Researcher: The surface this nanobody covers is a helix, a neighbouring strand and part of another helix on bacterial 2-amino-4-hydroxy-6-hydroxymethyldihydropteridine pyrophosphokinase.

The target is: MRPDDPVRAFVGLGGNEGDVEITLTEALWAVDALPQTSIRRQSAVYRTPAWGRTDQPDFLNAVVELQTRMVPRVLLDALMEIEQRFGRVRRAEDRWGPRVLDLDLLIYGEETLDEPGLNLPHPRLHERAFVLVPLAEIAPDLVVPGRGKVRDLLAAVDATGIEAIP

The starting binder, numbered sequentially rather than by an antibody scheme, is: QVQLQESGGGLVQAGGSLRLSCAASGSISNIVKRGWYRQAPGKLRELVAAIDTDGRTYYADSVKGRFTISRDNAKNTVYLQMNSLKAEDTAVYYCNAKTQVGVEFTHYWGQGTQVTVSS

In silico complex, binder last:
Amino acid sequence: MRPDDPVRAFVGLGGNEGDVEITLTEALWAVDALPQTSIRRQSAVYRTPAWGRTDQPDFLNAVVELQTRMVPRVLLDALMEIEQRFGRVRRAEDRWGPRVLDLDLLIYGEETLDEPGLNLPHPRLHERAFVLVPLAEIAPDLVVPGRGKVRDLLAAVDATGIEAIP
Amino acid sequence: QVQLQESGGGLVQAGGSLRLSCAASGSISNIVKRGWYRQAPGKLRELVAAIDTDGRTYYADSVKGRFTISRDNAKNTVYLQMNSLKAEDTAVYYCNAKTQVGVEFTHYWGQGTQVTVSS
């Protein structure tokens, strides 16, 4: 029998268009308000260079740890609804253009899922310094299923230029 | 470590007003956000309004322009002024406090107060 206890999940937040700090703050309030869900840990906000486009502002990124009873698909759908409230166009999500808000489901307990639109752990998490830096702040000893500890993954990437904002 | 006490619920006619109060006691220095949630029968709890230590506020779309959250720091109390009440606002209203220690947050809840809007 599966336990009724909440599951630890990790969500990445990012954006570089509009007033990003206000957008991230409002998104965090919306995430914390999701049914059967609460934010348990939150990283600082980090500034990341916009390496894909030179005419764009730098990205701001953060990671949160949630406790949730929502199953992975329901949680993902809820995160996508929050993105849409802030004007994210899903059909353009894989472009390197400006983004008002990205919410990425990174990790859900020890689940390993490979379904359309739902891949856990996030398939590029281990390559992304802008995820690993804030994730290591709140969960350095977390073991990413199939990949290893966050601190070790962070040591394997180039985090140059990523700095916490005050 | 944080205790919350709501008051001010009751029965009110549609179009009327109520003011809810929530006093906090205990380890209140770590509180970073105060808020009000509500739960109608058969529904999940939803955020109604919140205020942080910088005075920044959030409102659910369904209550914007009708509800106002405010605080009295001297009394460690937050208020929810509810105007132009509708039948859809009928619910148990819970106050909430969120504390932060380092990177870690904890939510605390009151026991709830019933608001019933009738015609």

Modeller: All structures and outcomes here come from computation, not experiment. The binder's CDR1 and CDR2 loops gather around target Trp29 on the first helix, while CDR3 runs along the strand, pairing its backbone with target Arg40 and Gln42. Each mutant is built on the running best, initially this design, and compared with it.

Researcher: Binder Ala50 rests against target Trp29, and binder Arg56 forms a salt bridge with target Glu26. True or false: with Ala50→Lys/Arg56→Phe, predicted binding falls below the running best.

Modeller: True, it is predicted to bind far less well, and no reliable pose emerges. Lysine may crowd the tryptophan, and phenylalanine cannot keep the salt bridge, but their effects are not separated.

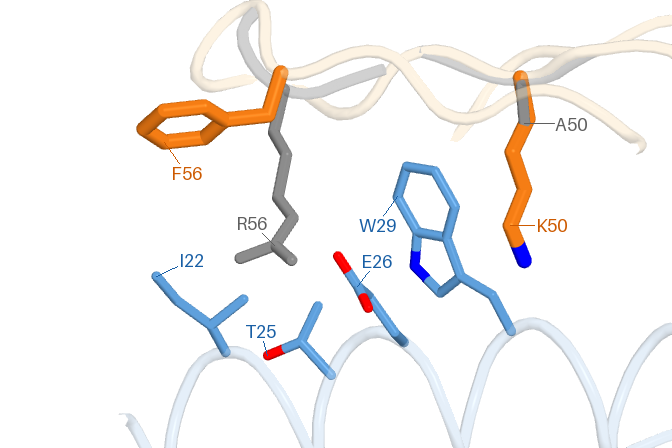
Ala50→Lys/Arg56→Phe laid onto the earlier pose, with old side chains gray, new ones orange, and target Ile22, Thr25, Glu26 and Trp29 blue. The close-ups each come from a single predicted structure, whose polar contacts are dashed; the text counts only contacts that most of the models share.

Researcher: Arg56→Gly changes only that partner of target Glu26. Explain whether it gains or loses predicted affinity.

Modeller: It loses a great deal of predicted affinity, again without a trustworthy pose. The arginine seems important in this design, although glycine may also loosen CDR2.

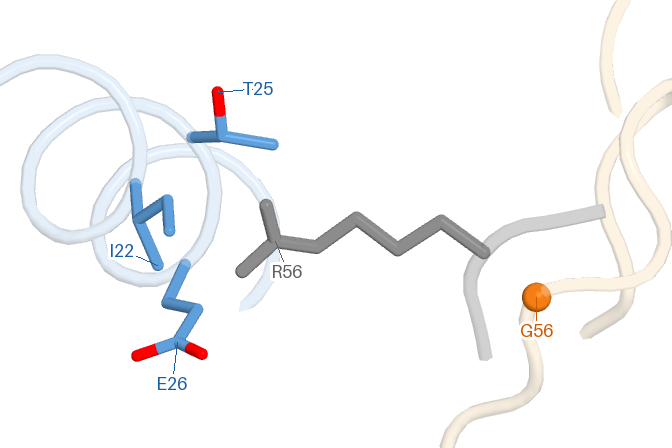
Arg56→Gly beside target Ile22, Thr25 and Glu26.

Researcher: Binder Arg34 has no consistent target contact. Binder Phe105 lies along target Arg40, Arg41 and Gln42, pairing backbones with Arg40. Is Arg34→Met/Phe105→Asn expected to make the binder stickier?

Modeller: Yes, it is predicted to be stickier and becomes the running best. Asn105 keeps the backbone hydrogen bond and sits against target Ile39 and Arg40. The contacts don't explain the gain, and either edit could be responsible.

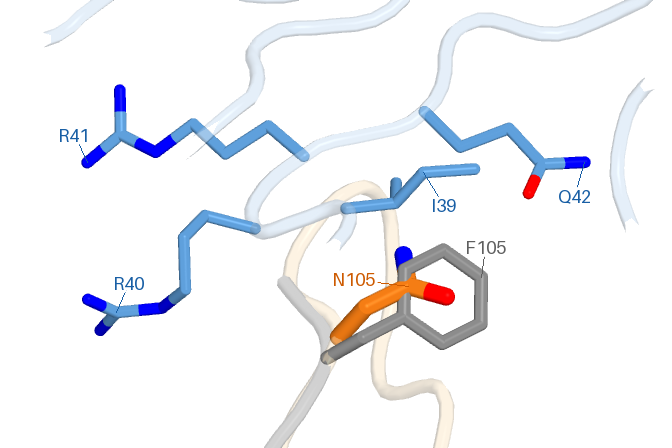
Phe105→Asn along target Ile39, Arg40, Arg41 and Gln42.

Researcher: In CDR3, Val103 touches target Arg41, Glu137 and Ile138 and pairs backbones with Gln42, while binder Glu104 forms a salt bridge with Arg41. Is modelled binding preserved with Val103→Ile/Glu104→Ala?

Modeller: No, modelled binding is greatly reduced, and the binder's placement is uncertain. Losing the charge pair is a plausible cause, though this mutant cannot exclude the bulkier isoleucine.

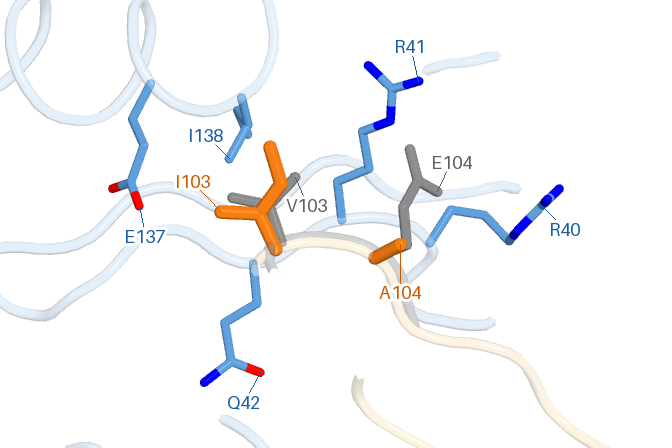
Val103→Ile/Glu104→Ala laid onto the earlier pose, near target Arg41, Gln42, Glu137 and Ile138.

Researcher: Also in CDR3, Lys98 forms a salt bridge with target Asp32, and Gln100 grazes target Gln42. Will Lys98→Asn/Gln100→Asn strengthen predicted engagement?

Modeller: No, predicted engagement is much weaker. Asn98 hardly reaches Asp32 and Asn100 has no lasting contact, although binder His107 now leans on Asp32. Short, neutral asparagine probably cannot replace the lysine, but both edits may contribute.

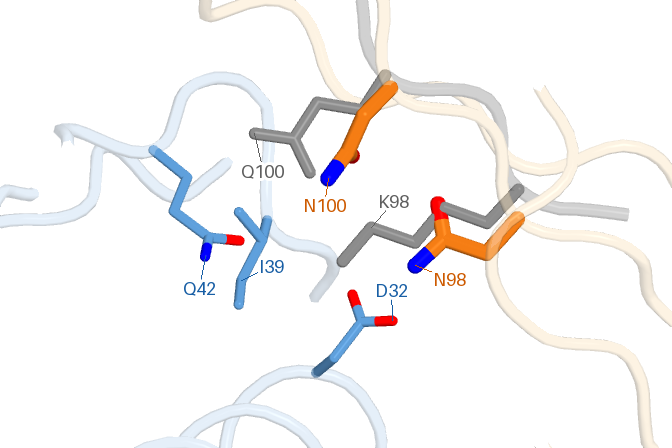
Lys98→Asn/Gln100→Asn with target Asp32, Ile39 and Gln42.

Researcher: Given that faint contact with target Gln42, does Gln100→Arg alone make the binder stick better in the model?

Modeller: Yes, it improves predicted binding and is carried forward. Arg100 lies against Gln42 and hydrogen-bonds to the backbone of target Gln42 and Ser43. Its length and hydrogen-bond donors probably let it reach carbonyls that glutamine misses.

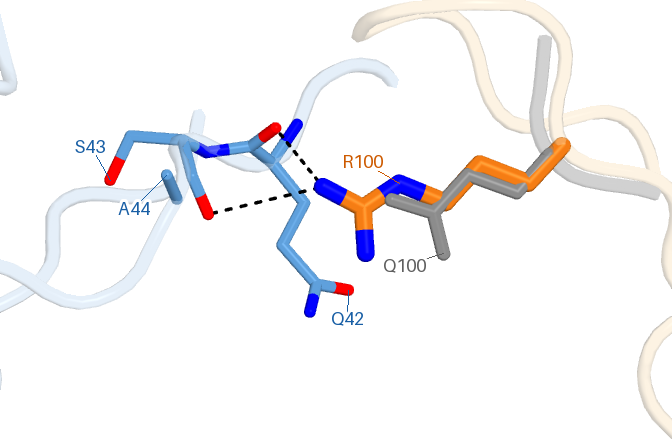
Gln100→Arg beside target Gln42, Ser43 and Ala44.

Researcher: Binder Asn105 touches target Ile39 and Arg40, with a backbone bond to the latter. True or false: Asn105→Tyr is predicted to bind less well than the running best.

Modeller: True, predicted binding falls sharply. Tyrosine keeps those contacts and adds packing and a hydrogen bond with target Gln42, but binder Arg100 loses its bond to target Ser43. The two large side chains may compete for room in this setting.

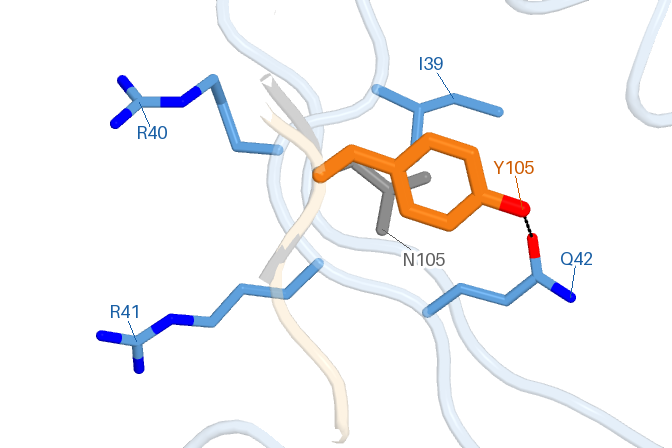
Asn105→Tyr along target Ile39, Arg40, Arg41 and Gln42.

Researcher: Binder Glu104 lies against target Arg41 and pairs with its charge. Does Glu104→Tyr gain or lose computed affinity?

Modeller: It loses computed affinity heavily, leaving no dependable pose. An aromatic ring can stack on arginine, but here that apparently cannot substitute for a negative charge.

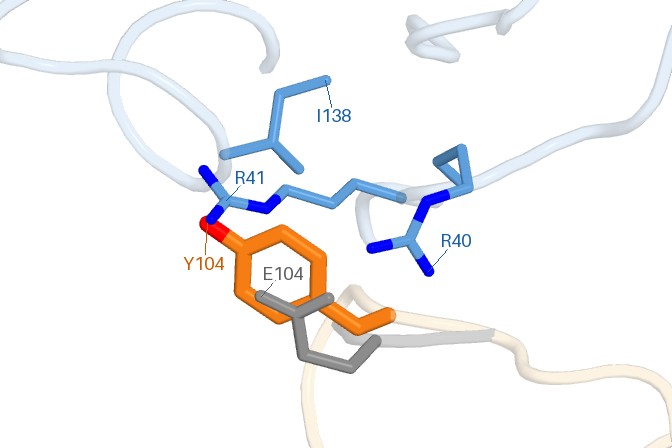
Glu104→Tyr laid onto the earlier pose, near target Arg40, Arg41 and Ile138.

Researcher: Lys33 in CDR1 rests on target Trp29 and forms a salt bridge with target Asp32. Thr57 in CDR2 only brushes Trp29. Is Lys33→Tyr/Thr57→Ile expected to be stickier?

Modeller: No, it is predicted to be less sticky. Tyr33 still meets Trp29 but offers Asp32 only a neutral hydrogen bond, while Ile57 remains peripheral. The lost charge is the likelier cause, though it is not isolated.

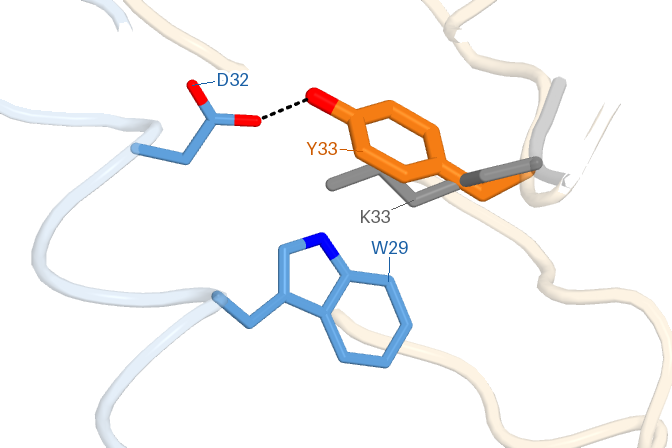
Lys33→Tyr with target Trp29 and Asp32.

Researcher: Binder Glu104 pairs with target Arg41, and His107 in CDR3 hydrogen-bonds to target Asp32. Is predicted binding preserved with Glu104→Asp/His107→Phe?

Modeller: No, predicted binding is much reduced. Asp104 keeps the salt bridge, but neither it nor binder Val103 packs against Arg41 now. Phe107 trades the Asp32 bond for contact with target Ser38, Ile39 and Arg40. Binder Asn105 swaps its packing against Ile39 for a bond to that residue's backbone, and binder Tyr58 reaches target Ala33. The phenyl ring may disturb CDR3's fit along the strand, though the shorter acid could contribute.

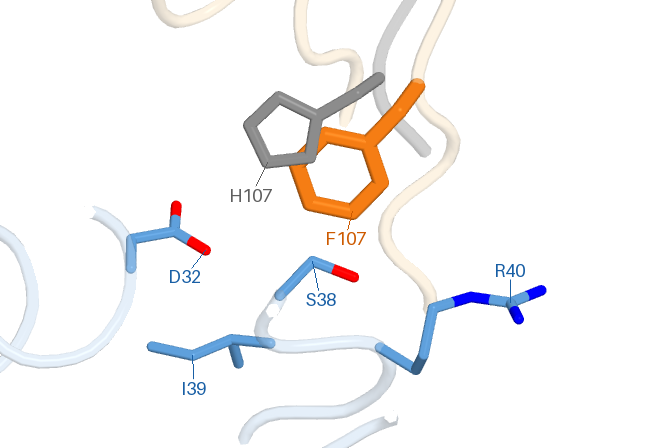
His107→Phe among target Asp32, Ser38, Ile39 and Arg40.

Researcher: In the running best, Arg56 now only skims target Thr25 and Trp29, while binder Lys98 still pairs with target Asp32. Does Arg56→Leu/Lys98→Asn make the modelled binder stick better?

Modeller: No, it makes predicted binding far worse, and the pose changes. Leu56 meets target Gln36 and Arg69. Asn98 touches target Ala33 and hydrogen-bonds to Asp32 and the Trp29 backbone. Removing both positive charges may cost the binder its alignment on this acidic helix.

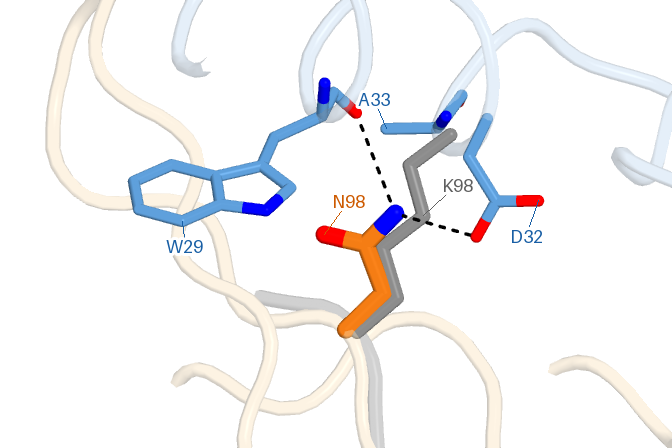
Lys98→Asn near target Trp29, Asp32 and Ala33, with the old binder laid onto the new pose.

Researcher: Binder Asn105 sits on target Ile39 and Arg40, and binder His107 bonds to target Asp32. Will Asn105→Tyr/His107→Asp let the binder engage more strongly in the prediction?

Modeller: Yes, predicted engagement is far stronger, and this becomes the running best. Tyr105 spans target Trp29 and Ile39 through Gln42, keeping the Arg40 backbone bond and hydrogen-bonding to Gln42. Binder Val32 and Lys98 gain contact with Trp29 as binder Ala50 and Asp52 lose it.

Since tyrosine alone does poorly, its benefit appears to depend on Asp107, perhaps through a resettling of the loops. Asp107 itself sits near the like charge of target Asp32, normally a penalty, so its own contacts don't explain the gain.

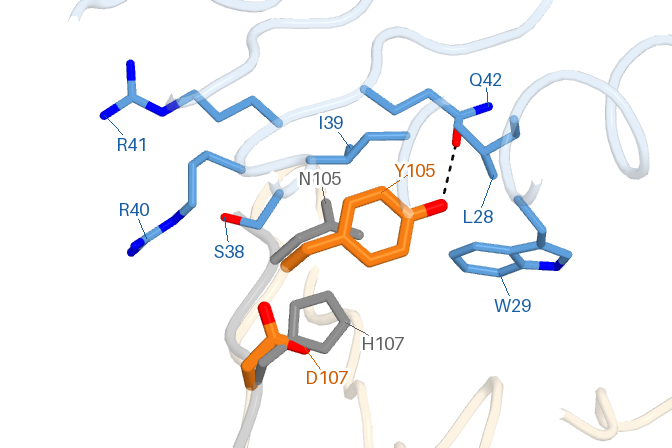
Asn105→Tyr/His107→Asp with target Trp29 and Ser38 through Gln42.

Researcher: Binder Val103 still touches target Arg41, Glu137 and Ile138 and pairs backbones with Gln42. True or false: Val103→Ile lowers predicted binding.

Modeller: False, it is predicted to bind about as well, and the running best keeps valine. Ile103 retains those contacts except Arg41, against which binder Glu104 also stops packing. The site seems to tolerate an extra carbon, which points toward Glu104→Ala in the earlier pair, although the background differs.

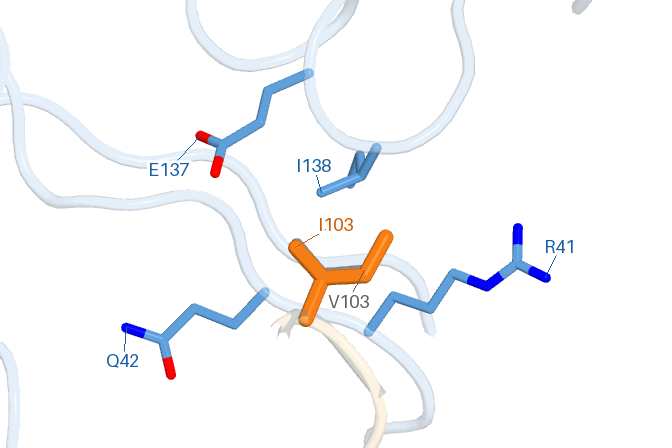
Val103→Ile among target Arg41, Gln42, Glu137 and Ile138.

Researcher: Binder Lys98 now touches target Trp29, pairs with Asp32 and bonds to the Ile39 backbone. Binder Glu104 lies against its charge partner, target Arg41. Explain whether Lys98→Leu/Glu104→Asp gains or loses predicted affinity.

Modeller: It loses predicted affinity. Leu98 contacts Trp29 and Ile39 but makes neither polar link, while Asp104 keeps the salt bridge without the packing. The lysine's charged tip is probably the greater loss, though the edits come together.

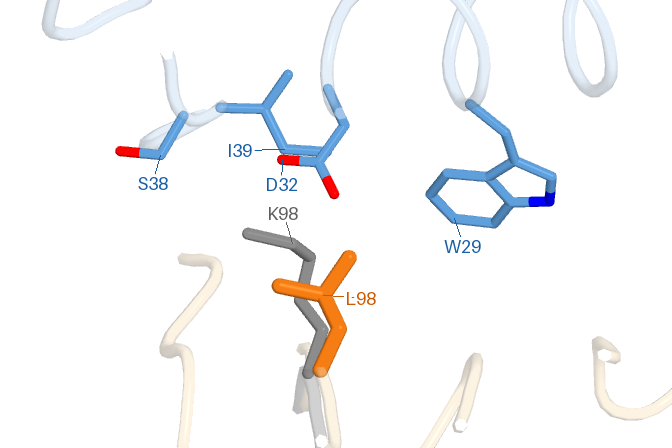
Lys98→Leu beside target Trp29, Asp32, Ser38 and Ile39.

Researcher: Binder Tyr105 bridges target Trp29 and the strand from Ile39 to Gln42. Is Tyr105→Trp expected to make the binder stickier?

Modeller: No, it is expected to be less sticky. Trp105 keeps the hydrogen bonds and reaches target Asp32 but leaves Arg41. Binder Asp52, Tyr58 and Arg100 gain interactions, while binder Arg56, Tyr58 and Lys98 lose their packing against target Ile22, Glu26 and Trp29, respectively. The larger ring may push its surroundings into a poorer fit.

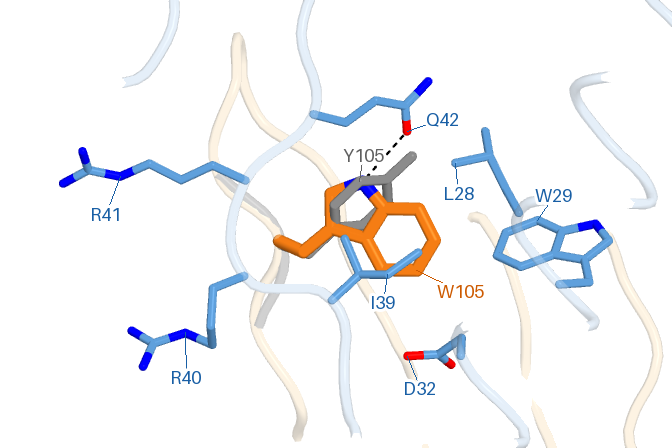
Tyr105→Trp with target Trp29, Asp32 and Ile39 through Gln42.

Researcher: Tyr105→His alters that same bridge between target helix and strand. Is computed binding preserved?

Modeller: No, computed binding is reduced. His105 keeps the hydrogen bonds but misses target Trp29 and Arg41. Binder Ala50 and Asp52 return to Trp29 in place of Val32 and Lys98, and binder Arg56 leaves target Ile22. Histidine seems too small to span the gap.

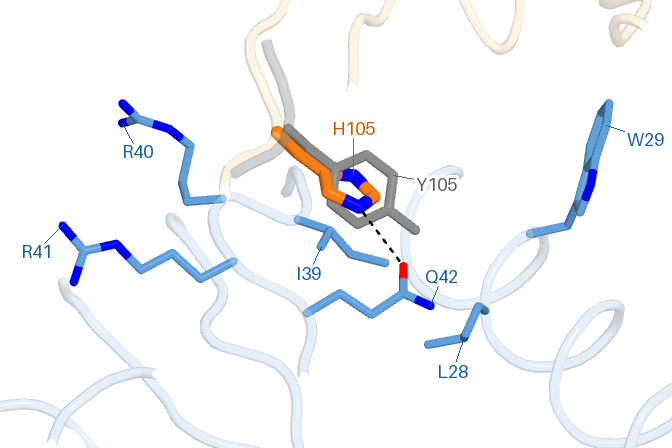
Tyr105→His with target Trp29 and Ile39 through Gln42.

Researcher: Binder Glu104 both packs and pairs with target Arg41. Does Glu104→Asp alone make the binder stick better in the model?

Modeller: No, predicted binding stays roughly where it is, so glutamate remains. Asp104 holds the salt bridge, although it and binder Val103 no longer pack against Arg41. Charge seems to matter more than length, suggesting that the accompanying edits drive the losses in the earlier Asp104 mutants.

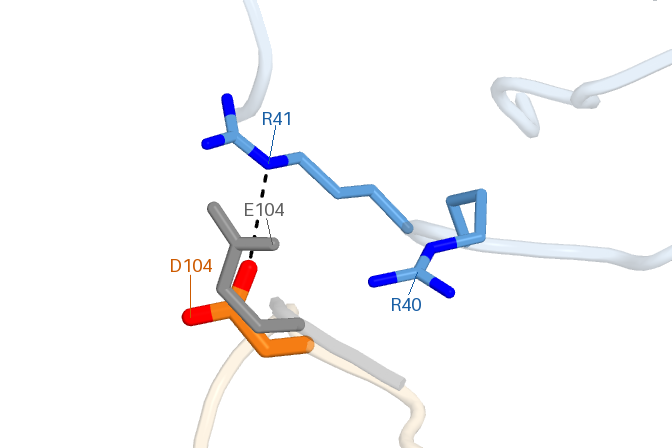
Glu104→Asp beside target Arg40 and Arg41.

Researcher: Which design is best overall?

Modeller: The one carrying Arg34→Met/Gln100→Arg/Phe105→Tyr/His107→Asp. It is predicted to bind far better than the start, with a confidently modelled interface.

Its sequence is: QVQLQESGGGLVQAGGSLRLSCAASGSISNIVKMGWYRQAPGKLRELVAAIDTDGRTYYADSVKGRFTISRDNAKNTVYLQMNSLKAEDTAVYYCNAKTRVGVEYTDYWGQGTQVTVSS

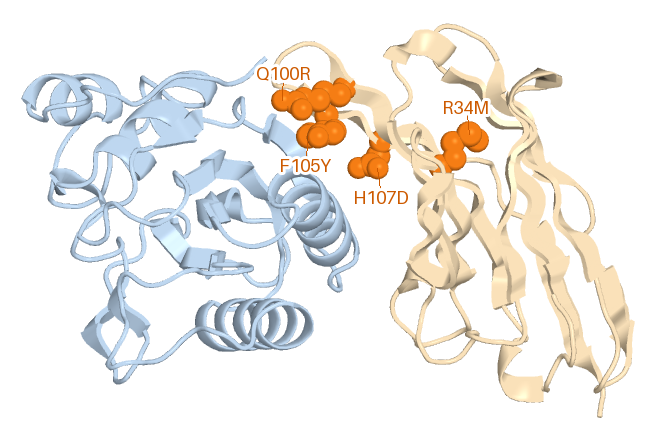
The final complex, with the target pale blue, the binder pale orange and side chains that differ from the start as orange spheres.

Researcher: What does this target want from a binder?

Modeller: The predictions favor a CDR3 that pairs its backbone with target Arg40 and Gln42. Along that strand, they favor arginine at binder position 100 to reach the target backbone, valine or isoleucine at 103 against target Glu137 and Ile138, and an acid at 104 for target Arg41. At 105, tyrosine joins strand to helix better than histidine or tryptophan, but its advantage appears only alongside Asp107. Binder Met34 has no demonstrated role of its own.

On the helix, they favor lysines at binder positions 33 and 98, whose carbon chains can lie against target Trp29 while their charges meet Asp32. Binder Val32 and Tyr58 add packing around that tryptophan, and binder Arg56 is worth keeping even though its partner changes.

They discourage removing the charge at 104 or reducing 56 to glycine. Less certainly, since the evidence comes from paired edits, they also discourage neutralizing either lysine or placing phenylalanine at 107.